Student: The target is a cadherin domain of human desmoglein-3: EWVKFAKPCREGEDNSKRNPIAKITSDYQATQKITYRISGVGIDQPPFGIFVVDKNTGDINITAIVDREETPSFLITCRALNAQGLDVEKPLILTVKILDINDNPPVFS

The starting minibinder is: DQEDDALFDLFERIRQRIGRRILRLRNMIEATGGGGNAPRNRMIIRILQMIIAILKTRVKRRLERLQAEEEAALAQ

Predicted complex (target, then binder):
């Protein structure tokens, strides 16, 4: 079974200060070697390489500045593989939301 | 934001400690070919797995609530 979270990312800004912006883990990691993989739009479909995963820890980092108008959210497909390269979990669909830069706090003058 | 990281990391730390205990018990069962203290060691493994399952259920629910709160706060 998966345990995960994802932080929202702000468009037009460098979100790398907030990395890892998501984390995933499988129960099987407690007792065996697990390799994590991610795929989808923003990874191996255009735009490429926005998100990367640490294959050993399941930490997901954002590596690029994103535009909400182009992509209001990313759906990241996550896999957990055993030492034989077989999936130990059903694929996880992880949503990373992209915040609008116009969503400023109220201003009182 | 920091709460999500801290909760996840604490869960991972606890689960890894329990996982190492489970692996040691499995190695003891294998070393004896299922004899000796193997029934007791299997029972301890089941208890440890149940502890992880309870912890995981609570952690998952809290992470989901924290994420929903962050999304709701940012939608305002």
């Amino acid at each position: 079974e998966w345990v995960k979270f994802a932080k929202p990312c702000r468009e037009g800004e460098d979100n790398s200060k907030r990395n890892p912006i998501a984390k995933i883990t499988s129960d099987y990691q407690a007792t065996q070697k697990i390799t994590y993989r991610i795929s989808g739009v923003g990874i191996d479909q255009p735009p490429f390489g926005i998100f990367v995963v640490d294959k050993n820890t399941g930490d997901i980092n954002i590596t690029a500045i994103v535009d909400r108008e182009e992509t209001p959210s990313f759906l990241i497909t996550c896999r957990a593989l055993n030492a034989q390269g077989l999936d130990v979990e059903k694929p996880l669909i992880l949503t990373v939301k992209i915040l609008d830069i116009n969503d400023n706090p109220p201003v009182f003058s | 934001d920091q709460e999500d990281d801290a909760l996840f990391d604490l869960f991972e730390r606890i689960r890894q400690r329990i996982g190492r205990r489970i692996l040691r018990l499995r190695n003891m069962i294998e070393a004896t070919g299922g004899g000796g203290n193997a029934p007791r060691n299997r029972m301890i493994i089941r208890i440890l797995q149940m502890i992880i399952a309870i912890l995981k259920t609570r952690v998952k629910r809290r992470l989901e609530r924290l994420q929903a709160e962050e999304e709701a706060a940012l939608a305002q």

Tutor: All structures and binding effects here are computer predictions, not measurements.

Student: What does D1S+K56R do to the binder?

Tutor: The predicted effect is strongly positive, and this becomes the working design. S1 gives up salt bridges to target K7 and R18. R56 keeps lysine's bridges to target E1 and D27, while binder R15 now also presses against D27. Arginine may suit that acidic patch, but neither swap is tested alone.

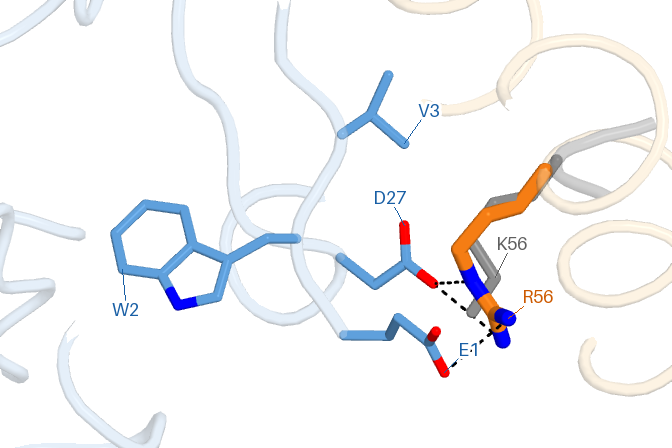
K56R beside target E1, W2, V3 and D27, with the old side chain gray, the new orange and target residues blue. Only one of the repeated predictions is pictured each time, with dashes for its possible hydrogen bonds; only those that persist from model to model count as bonds in the text.

Student: And R20M+Q67I+E70Q?

Tutor: It is a far poorer predicted binder, with no reliable placement. In the working design, R20 grazes target A30, Q67 hydrogen-bonds to target A6's backbone, and E70 pairs with target R18. Losing those polar links may be the cost.

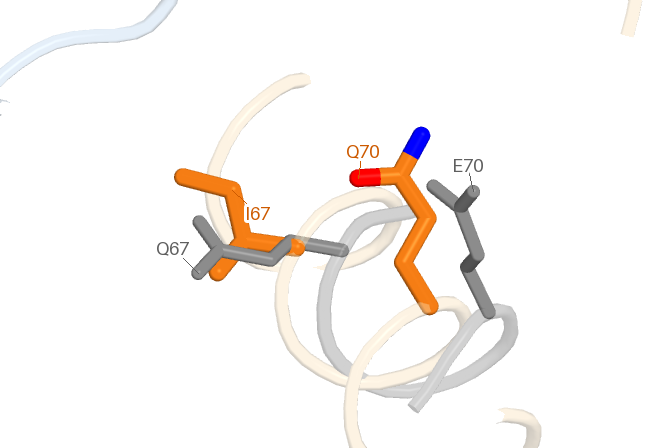
E70Q and Q67I, with the old binder overlaid on the new pose.

Student: What about R58L?

Tutor: It is inferior by the score. Neither side chain at this second-helix position steadily touches the target, so the contacts don't explain the drop.

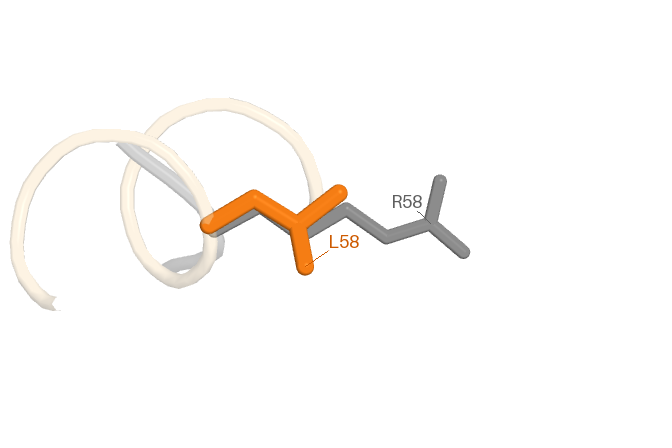
R58L on the binder.

Student: How does L23W+R56H fare?

Tutor: The predicted effect is strongly negative, and the binding mode is uncertain. Tryptophan may be too bulky where L23 meets target T31, or the shorter, mostly neutral histidine may fail to replace R56's salt bridges.

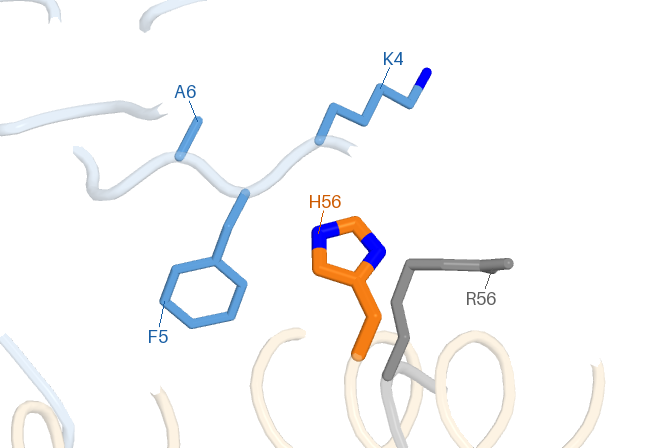
R56H near target K4, F5 and A6, with the old binder overlaid on the new pose.

Student: And F11Y+L23I+K60N?

Tutor: This mutant is superior by the score and becomes the working design. Y11 still rests on target V3 and adds a hydrogen bond to target D27. I23, like leucine, meets target T31. N60 trades a salt bridge with target E1 for hydrogen bonds to the backbone of target W2 and K4. Binder E64 gains a bridge to K4, while binder R56 loses its bridge to E1. The new hydrogen bonds plausibly help, though the credit can't be divided.

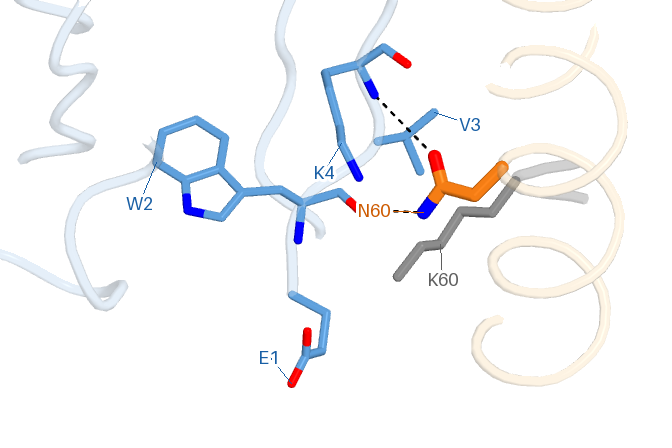
K60N beside target E1, W2, V3 and K4.

Student: What happens with D5Q?

Tutor: The predicted effect is neutral, so D5 stays. Glutamine loses salt bridges to target K7 and K23, but binder E12 picks up K23, perhaps compensating.

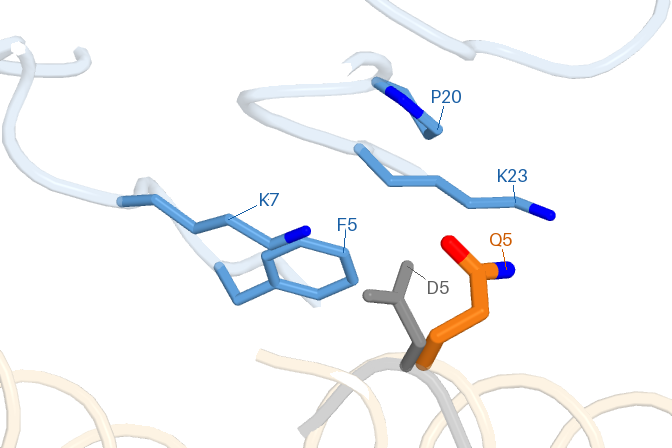
D5Q with target F5, K7, P20 and K23.

Student: And Y11N+Q76L?

Tutor: It is about level by the score and isn't kept. N11 loses the bond to target D27 and only skims target V3, while terminal L76 brushes target N102. Binder E12 replaces binder R15 on target T25, which may offset the loss.

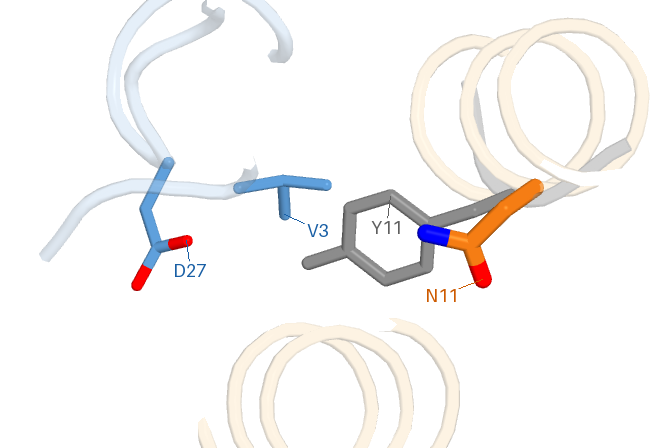
Y11N with target V3 and D27.

Student: What of N60E+E71L+Q76D?

Tutor: That makes a poorer predicted binder. E60 loses asparagine's bonds to the target backbone, L71 loses the salt bridge to target K97, and D76 sits near the similarly negative target D103. Any of these could contribute.

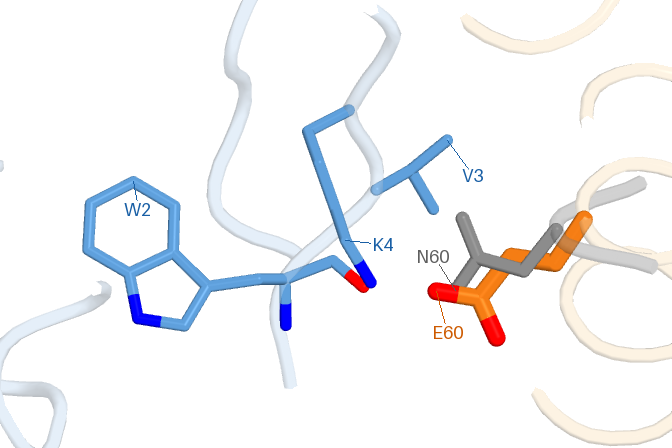
N60E beside target W2, V3 and K4.

Student: And D4F+G19I+E71L?

Tutor: It is far inferior by the score. F4 lies against target F5 and K7, and I19 against target A30. However, L71 again drops target K97's salt bridge, and binder D5 and D9 lose theirs to the target's lysines. The added nonpolar contact apparently can't repay those combined losses.

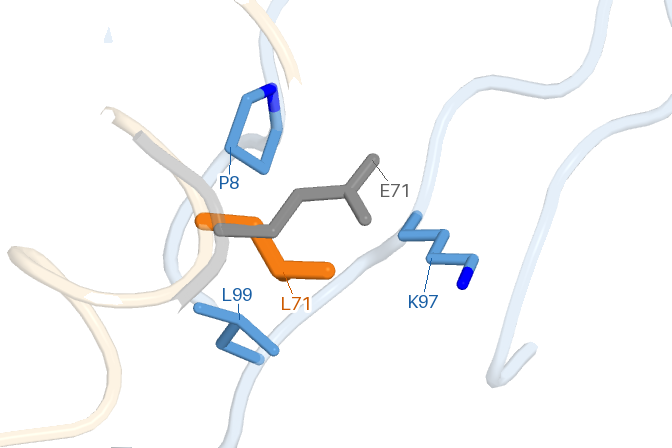
E71L with target P8, K97 and L99.

Student: How about D5E+D9N?

Tutor: Predicted binding is essentially unchanged, so neither swap is kept. E5 still pairs with target K7 but not K23, and N9 holds K23 by a hydrogen bond instead of a salt bridge. Binder E12 again pairs with that lysine, possibly filling in.

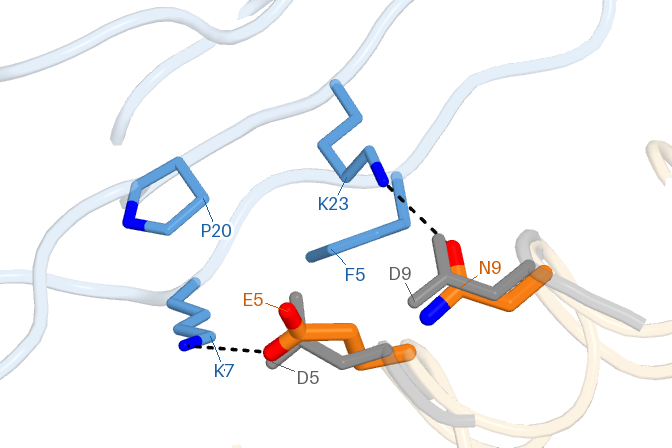
D5E and D9N with target F5, K7, P20 and K23.

Student: And E12V+N27R+E70D?

Tutor: It is a comparable predicted binder, and the working design stands. V12 settles onto target T25, R27 makes no lasting contact, and the shorter D70 keeps target P8 but loses the bridge to target R18. Gain and loss may cancel.

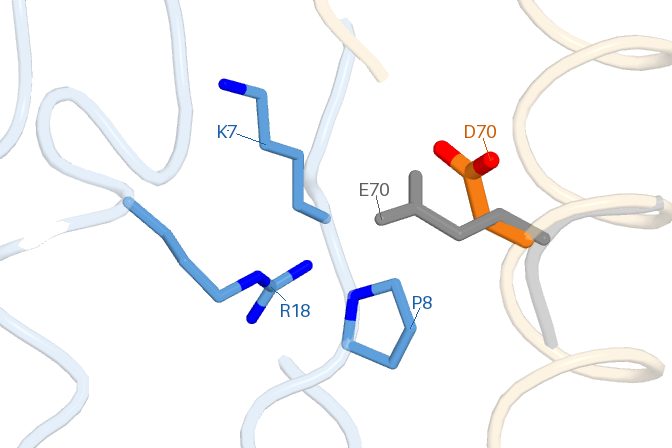
E70D with target K7, P8 and R18.

Student: What does R15Y+E70T do?

Tutor: The predicted effect is sharply negative, leaving no dependable pose. Binder R15, on the first helix, normally hydrogen-bonds to target T25 and the S26 backbone and pairs with target D27, a network tyrosine is unlikely to reproduce. E70T also removes a charge, though the previous mutant tolerates losing that salt bridge.

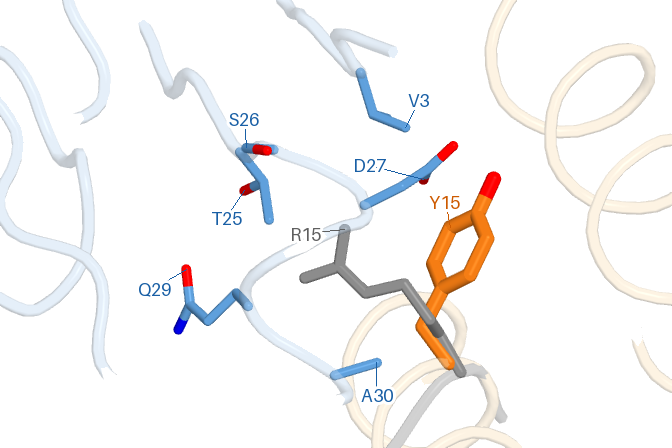
R15Y with target V3, T25, S26, D27, Q29 and A30.

Student: And R15N+L63V?

Tutor: This too is a much poorer predicted binder that can't be placed reliably. Asparagine lacks arginine's reach and charge, and valine offers target F5 less surface than leucine. Both mutants implicate R15, but neither isolates it.

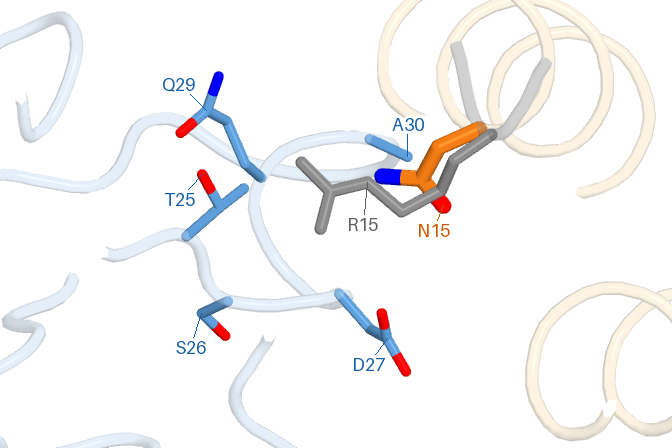
R15N with target T25, S26, D27, Q29 and A30.

Student: What about D9Q?

Tutor: It roughly ties by the score, so D9 remains. Glutamine only grazes target K23, suggesting that aspartate's salt bridge there is individually dispensable.

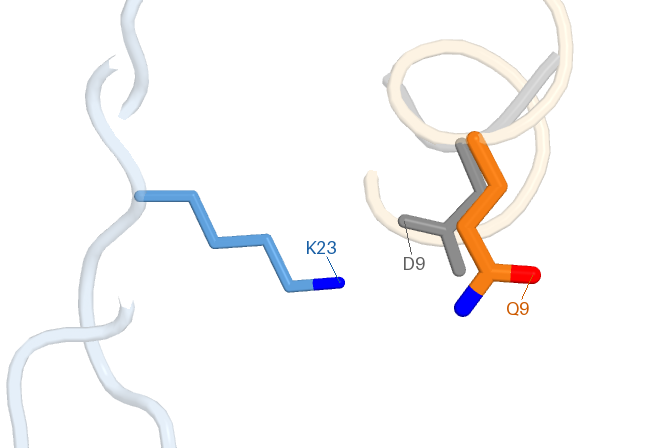
D9Q beside target K23.

Student: And D4M?

Tutor: The predicted effect is positive, and the swap joins the working design. Both residues lean on target F5 from the first helix, so the contacts show no clear cause. A flexible, nonpolar methionine may suit the aromatic ring better than a carboxylate does.

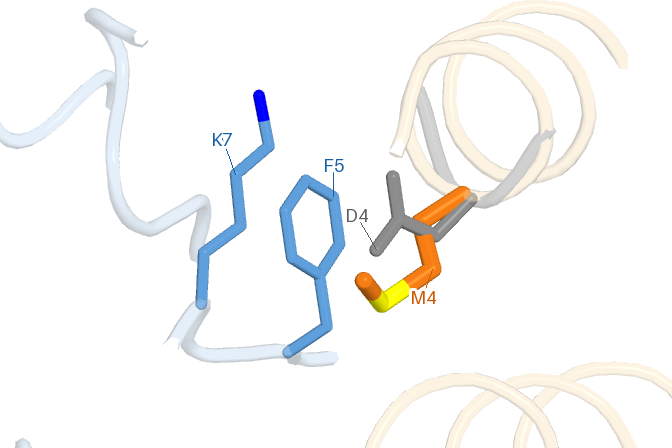
D4M with target F5 and K7.

Student: Which design is best overall?

Tutor: The one carrying D1S+D4M+F11Y+L23I+K56R+K60N, a far better predicted binder than the start, with a confidently modelled interface: SQEMDALFDLYERIRQRIGRRIIRLRNMIEATGGGGNAPRNRMIIRILQMIIAILRTRVNRRLERLQAEEEAALAQ

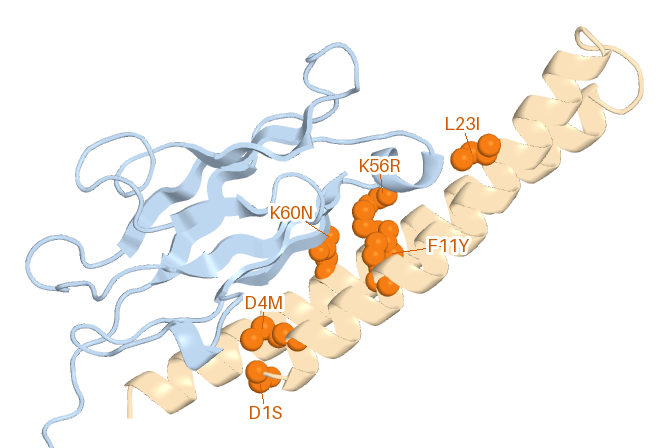
The final complex, with the target pale blue, the binder pale orange and side chains that differ from the start as orange spheres.

Student: So what does this target want from a binder?

Tutor: The predictions favor nonpolar cover for target V3 and F5, supplied by binder M4, F8, Y11 and L63, with aliphatic residues at binder 22 and 23 against target T31. They favor arginines at binder 15 and 56 facing target D27, and a backbone-bonding asparagine at 60, although that evidence comes from combined swaps.

Acidic residues at binder 5, 9, 64, 70 and 71 complement the target's lysines and R18. Those at 5 and 9 can each be neutralized alone at little predicted cost, whereas both mutants lacking E71 fall behind. The predictions argue against replacing R15, stripping several of these charge pairs for hydrophobic bulk, or putting an acid near target D103. They also favor keeping binder R58, even though it makes no steady contact with the target.